# Nanobody substitutions against a HIT domain-containing protein

The target was a HIT domain-containing protein from Sar.

Target sequence: MLGAGVRDTDPPTLFDKIISGEIPAAIVKQDDKMMAFKDINPAGPAHVLIIPKDRNGLTRLGKASVEHKEILGHLMVTAAEISNDKSLGFGDGARIVVNDGPDGGQEVMHLHVHVIGGRAMQWPPG

Starting nanobody (VHH), numbered sequentially along the chain: QVKLQESGGGLVQPGGSLRLSCASSVPVGIYYTFGWYRQAPGKQRELVAGITSGGETFYADSVKGRFTISRDDAKNTVFLQMNSLTTEDTAVYYCNAVRIRGGDYSLYWGQGTQVTVSS

Modelled complex:
Amino acid sequence: MLGAGVRDTDPPTLFDKIISGEIPAAIVKQDDKMMAFKDINPAGPAHVLIIPKDRNGLTRLGKASVEHKEILGHLMVTAAEISNDKSLGFGDGARIVVNDGPDGGQEVMHLHVHVIGGRAMQWPPG
Amino acid sequence: QVKLQESGGGLVQPGGSLRLSCASSVPVGIYYTFGWYRQAPGKQRELVAGITSGGETFYADSVKGRFTISRDDAKNTVFLQMNSLTTEDTAVYYCNAVRIRGGDYSLYWGQGTQVTVSS
């Protein structure tokens, strides 16, 4: 049986190419479940993306269910660790963002968490 | 059509230095992230160093402190300064360039230049 019956997007996403190393990226943290790397078009002095290495149906946050609690929790803990990392340009908080679907402005159909900081963030966000 | 041409490879003794060049038909200071990769015989191609359009650099752990990526925007050229070379650095070195737009990307490779570190 090939997976849980829910197929990810075909072909591989941009983030699958970053995970494989085919596309160059500045990796700041990773483990067997996630990769965090600097955004090449930063929205602030510090901007990191956190992604699951296995999409497991998470083309967007709106596809999440209870089986994703562990990976989603892991991504959020990782966001907290990154937002406290002064060597990455963070220090006094960050805006943590998930763009979900077209109305959220999502462009890559691979769940990703933005950590944006290094400056005061404006309200409202958009 | 994006064209990348590597040069500067050659034979060098352990402990020596080489400087690789990647001449680019596209600007090296806007839109594109450039990477240097290497592929040793029987191994997968691996990222060595990269430089973003904004000038931020990053390196594989195996080369940190020994290799430096840089660029000259006026000459449309990206460089890799390779110091303290060892036989483990023997490989074909490739330059690539990627442009990411929304959820899509364009990726271009050079033809490679051979670096041989031999005692």

All structures and binding outcomes here are predictions, with no affinity measurements behind them.

## Variant 1: G102Y

G102Y, in CDR3 of the starting template, sharply decreased predicted affinity. The glycine had only grazed target L14, E107 and V108, and with tyrosine the nanobody could not be placed reliably on the target. The ring may have lacked room, or the loop may have needed glycine's flexibility. The template stayed unchanged.

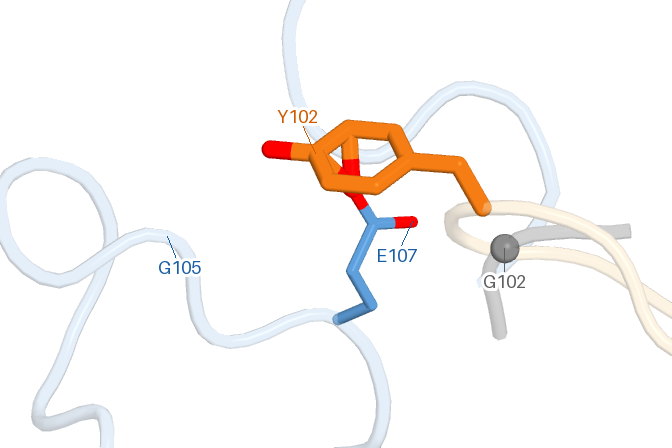
G102Y is shown with the old residue in gray, the new one in orange, and target G105 and E107 in blue. Only one of the repeated predictions is pictured each time, with dashes for its possible hydrogen bonds; only those that persist from model to model count as bonds in the text.

## Variant 2: N96R and G102K

The CDR3 pair N96R and G102K came out far behind in the prediction. Binder N96 had lightly touched target E22 and P24, and G102 had bordered target L14, E107 and V108. Although arginine and lysine can pair with glutamates, no dependable complex emerged. Neither substitution could be blamed individually, and both were dropped.

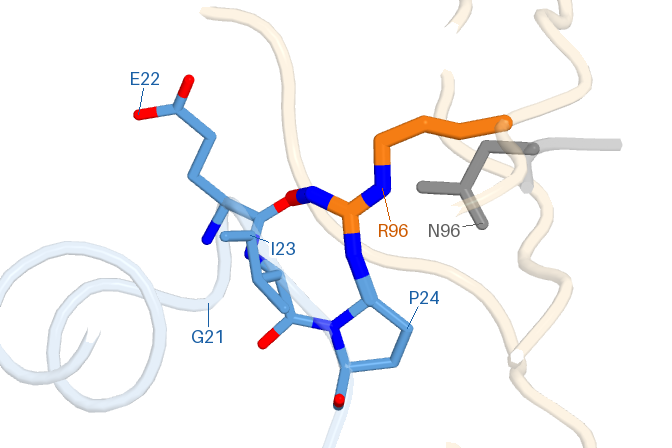
N96R is shown with target G21, E22, I23 and P24.

## Variant 3: G103A

Computed binding went up with G103A in CDR3. Where glycine had merely brushed target L14, E107 and V108, alanine rested against V108. Its methyl group probably supplied a small hydrophobic contact suited to the valine, and may also have steadied the loop. This variant became the template.

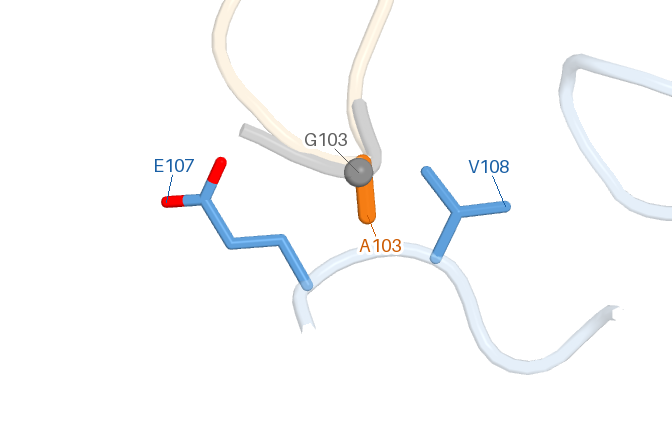
G103A appears beside target E107 and V108.

## Variant 4: G102D and Y105L

Together, G102D and Y105L in CDR3 were predicted to be severely damaging. Binder Y105 had lain against target I23 and the helical residues L14 and K17, but the variant had no trustworthy binding mode. Losing the ring, losing glycine or bringing an acid near target E107 could each have contributed. Neither substitution was kept.

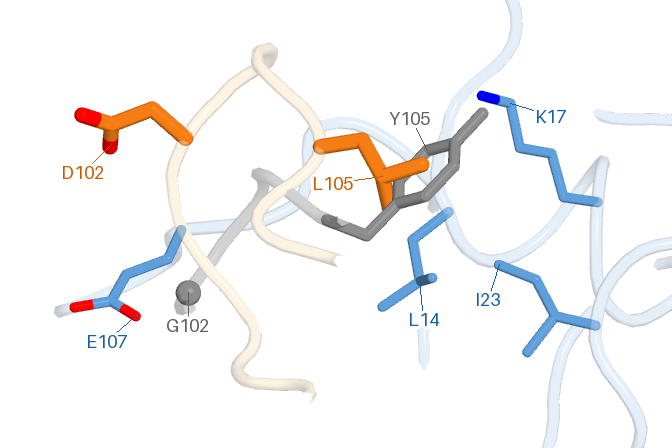
Y105L and G102D are drawn with target L14, K17, I23 and E107.

## Variant 5: G29N

G29N in CDR1 left predicted affinity essentially unchanged. Neither glycine nor asparagine made a persistent contact with the target, which probably explained the tolerance. The template retained G29.

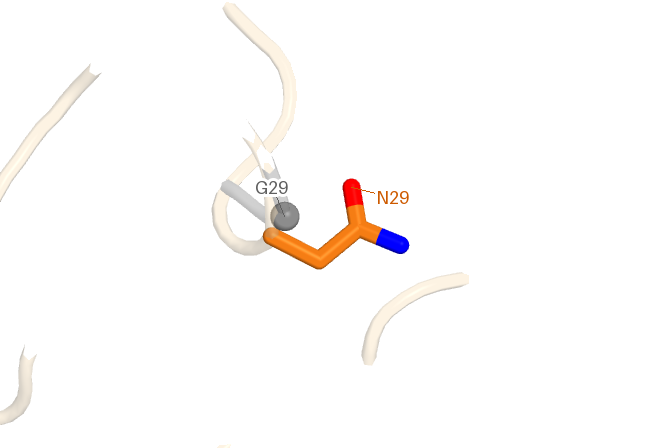
G29N is shown with no target residue close enough to draw.

## Variant 6: F58Y

F58Y in CDR2 underperformed badly in silico. Phenylalanine had covered the target loop residues P24, A25 and A26, whereas tyrosine left the nanobody's placement uncertain. The added hydroxyl may have been poorly accommodated near these nonpolar side chains, though there was no reliable structure to support that reading. F58 stayed.

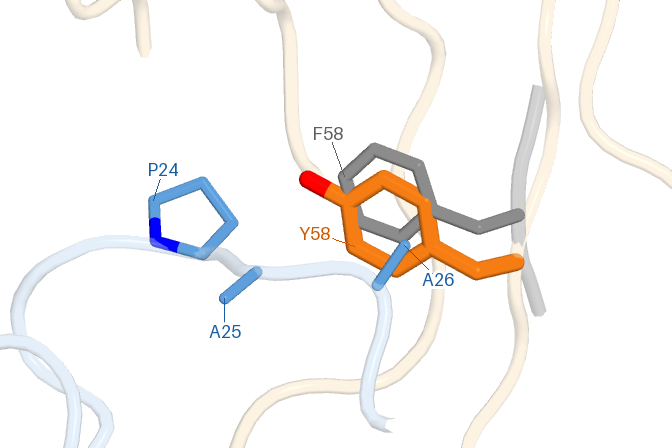
F58Y is shown with target P24, A25 and A26.

## Variant 7: Y105V

With Y105V in CDR3, computed binding went down steeply. Tyrosine had spanned target L14, K17 and I23, and valine yielded no well-defined complex. A short, branched side chain probably could not cover both hydrophobic residues and the aliphatic stem of the lysine. The substitution was discarded.

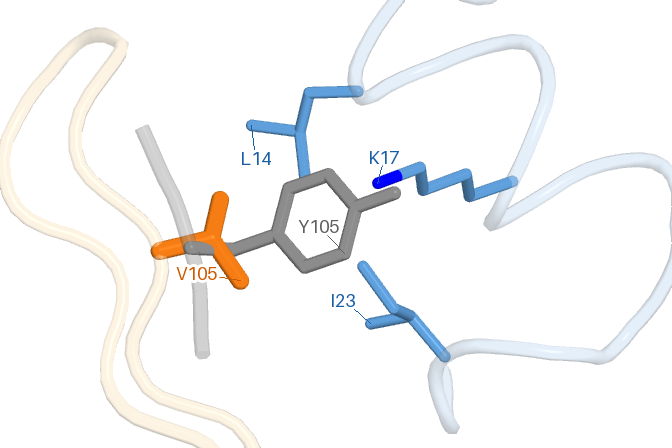
Y105V appears with target L14, K17 and I23.

## Variant 8: L107F

A large decrease in predicted affinity followed L107F in CDR3. Leucine had leaned on target E22, but the phenylalanine variant settled into no convincing bound arrangement. The larger, rigid ring may have fitted poorly against this target loop. The template kept L107.

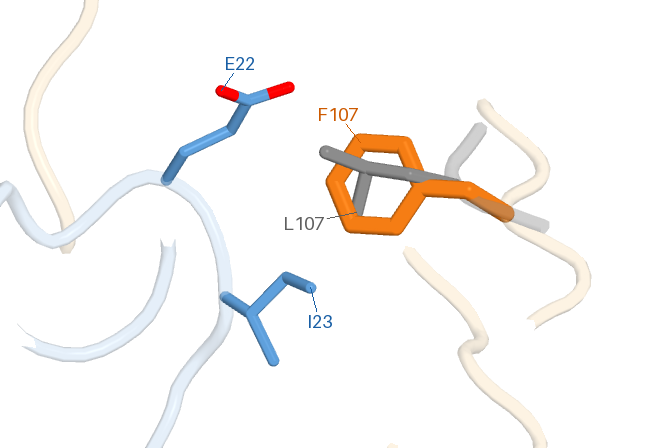
L107F is drawn beside target E22 and I23.

## Variant 9: G102A

G102A finished far behind the template in the prediction. Alanine made the same glancing contacts as glycine with target L14, E107 and V108, so the contacts did not explain the loss. Since every replacement tried here had fared poorly, alone or paired, CDR3 may have depended on a backbone shape that only glycine adopts easily. G102 was retained.

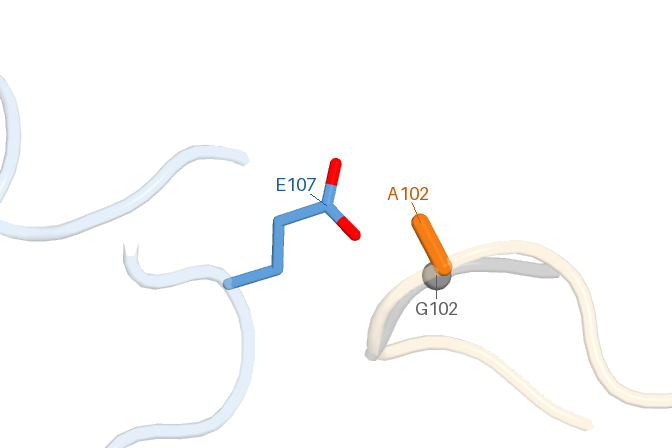
G102A is shown near target E107.

## Variant 10: F58W

Predicted affinity decreased with F58W in CDR2. Tryptophan preserved the contacts with target P24, A25 and A26 and added a hydrogen bond to the A25 backbone. However, binder framework residue Y37 lost its packing against target P24, suggesting that the larger ring disturbed its surroundings more than the new bond repaid. Size alone could not account for this position, because the smaller tyrosine had done worse. F58 remained in the template.

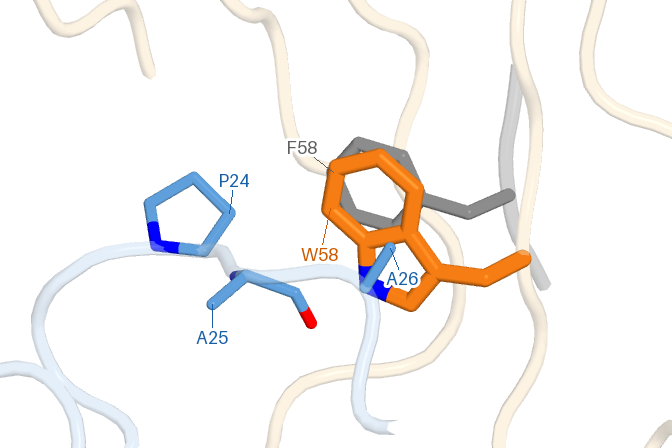
F58W appears alongside target P24, A25 and A26.

## Variant 11: G29N and A103G

Combining G29N with the reversion A103G underperformed in silico. Binder position 29 again had no lasting target contact, while position 103 gave up its packing on target V108 for faint contacts with L14, E107 and V108. Because G29N alone had been neutral on this template, the missing methyl group was the likely cause. The template kept G29 and A103.

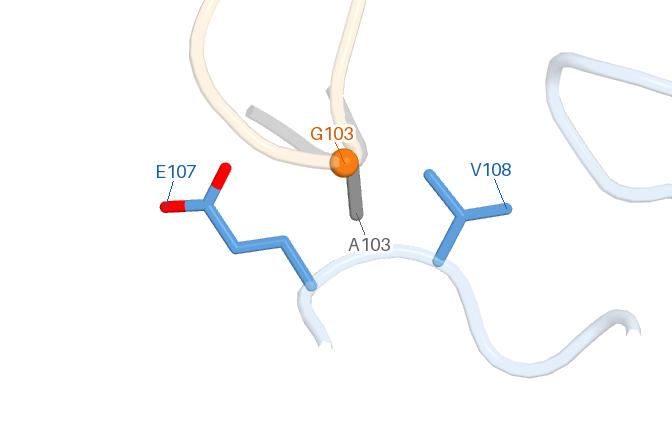
A103G is shown with target E107 and V108.

## Variant 12: T52Y

T52Y in CDR2 came out ahead in the prediction. Threonine had made no consistent target contact. Tyrosine reached target A25, A26, K38 and I40 and formed hydrogen bonds to the backbone of A26 and K38. Its ring apparently filled unused space between the target loop and the neighboring strand, where a long aromatic with a polar tip could meet both nonpolar side chains and exposed backbone. T52Y joined G103A in the template.

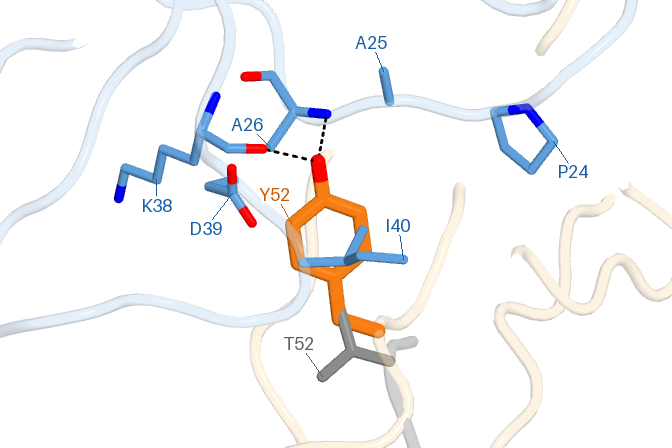
T52Y is drawn among target P24, A25, A26, K38, D39 and I40.

## Variant 13: Y52P

Y52P sent computed binding far down. Of the tyrosine's contacts, proline kept only the one with target I40, and the backbone hydrogen bonds disappeared. Binder E56 also stopped packing against target K38. Proline lacks tyrosine's reach and hydroxyl, and its constrained backbone may additionally have reshaped CDR2. Y52 stayed in place.

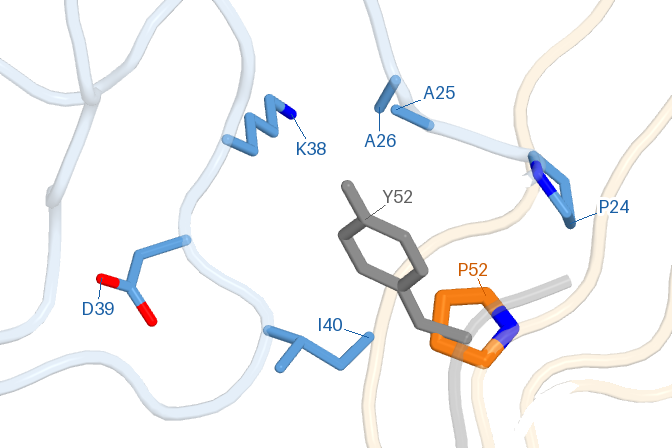
Y52P is shown with target P24, A25, A26, K38, D39 and I40.

## Variant 14: F58A and Y105H

F58A in CDR2 with Y105H in CDR3 was predicted to be highly damaging. The original rings had covered separate target patches, P24 to A26 for F58 and L14, K17 and I23 for Y105. With a methyl group at one site and a smaller, more polar ring at the other, no reliable complex was obtained. Reduced hydrophobic coverage was a plausible cause, but the two effects could not be separated. Both substitutions were dropped.

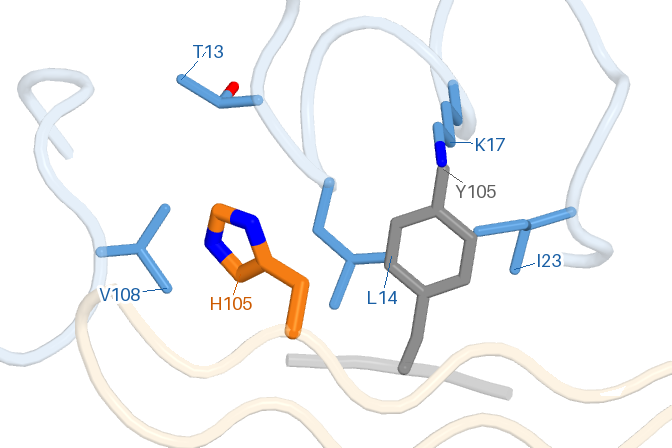
Y105H appears with target T13, L14, K17, I23 and V108.

## Variant 15: L107N

L107N in CDR3 was predicted to be tolerated, finishing about level with the template. Asparagine only skimmed target E22, against which leucine had packed. Binder Y37 also lost its packing on target G21, and binder N96 lost a hydrogen bond to the E22 backbone. These losses did not explain the neutral outcome, though comparison with L107F suggested that modest size mattered more here than hydrophobicity. L107 was kept.

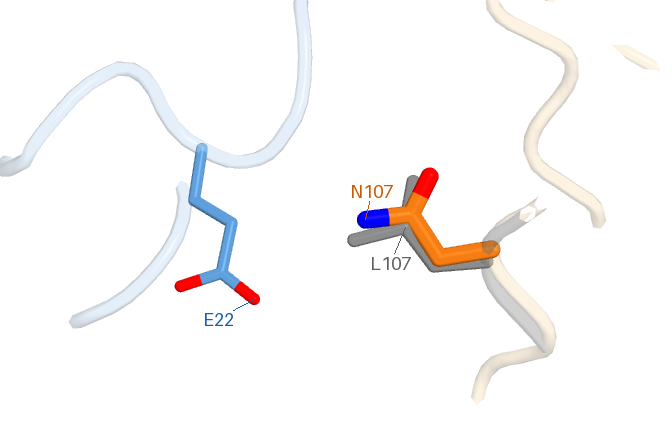
L107N is drawn next to target E22.

## Variant 16: G54N and E56V

Predicted affinity increased with G54N and E56V, both in CDR2. Glycine had lacked any stable target contact, whereas N54 lightly touched target I40 and P42. Binder E56 had packed against target K38 and formed a salt bridge with it, while V56 only grazed A26 and K38.

Such faint contacts did not readily explain the gain. The salt bridge may have been worth little, since pairing charges costs them some hydration, but neither substitution was tested alone. Both entered the template.

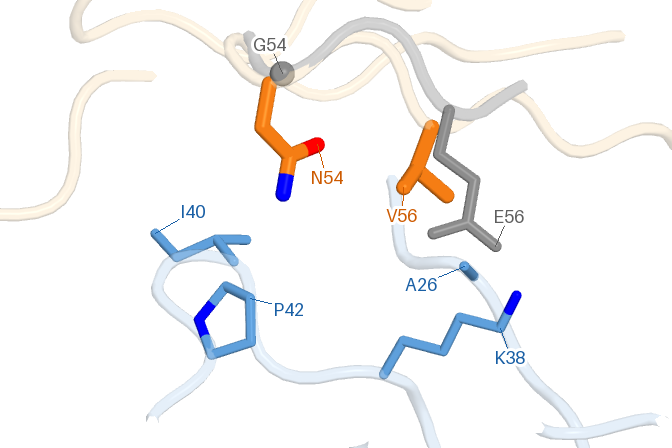
E56V and G54N are shown with target A26, K38, I40 and P42.

## Final design: T52Y, G54N, E56V and G103A

Variant 16 was the best design overall and came out far ahead of the starting nanobody in the prediction, with a confidently modelled interface.

Final sequence: QVKLQESGGGLVQPGGSLRLSCASSVPVGIYYTFGWYRQAPGKQRELVAGIYSNGVTFYADSVKGRFTISRDDAKNTVFLQMNSLTTEDTAVYYCNAVRIRGADYSLYWGQGTQVTVSS

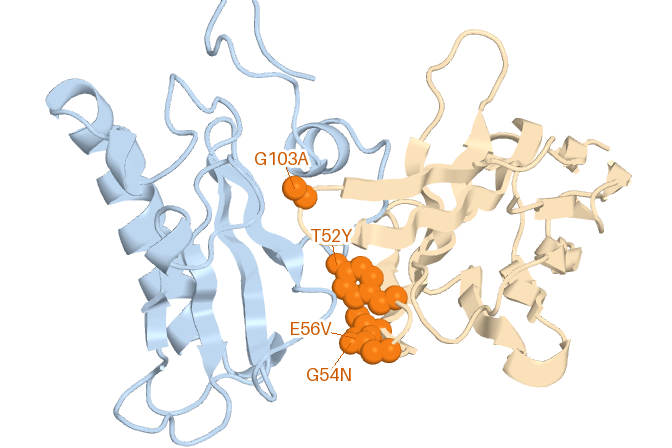
The whole final complex shows the target in pale blue and the binder in pale orange, with the side chains from T52Y, G54N, E56V and G103A as orange spheres.

## What this target wants from a binder

The predictions favored a largely nonpolar binder surface around target G21 to A26, supported by hydrogen bonds to the target backbone. Binder T33, L47, F58 and V98 surrounded target P24. Binder Y37 bonded to the backbone of target G21 and E22, and binder N96 to that of E22, while binder I100 bridged target L14 and I40. Of these positions, only 58 was varied alone, so the roles of the others rested on modelled contacts.

Three aromatic positions on the binder had clear preferences. Tyrosine was favored at 52, where it combined packing with backbone hydrogen bonds at target A26 and K38. Phenylalanine was favored at 58 over both tyrosine and tryptophan, and tyrosine at 105 over valine for covering target L14, K17 and I23.

Elsewhere in CDR3, the predictions favored glycine at 102, alanine at 103 against target V108, and a medium-sized residue such as leucine or asparagine at 107. In CDR2, N54 and V56 were favored as a pair, despite giving up the salt bridge to target K38. The changes to avoid, on this computed evidence, were replacing G102, shrinking Y52 or Y105, altering the F58 ring, and placing a bulky aromatic at 107.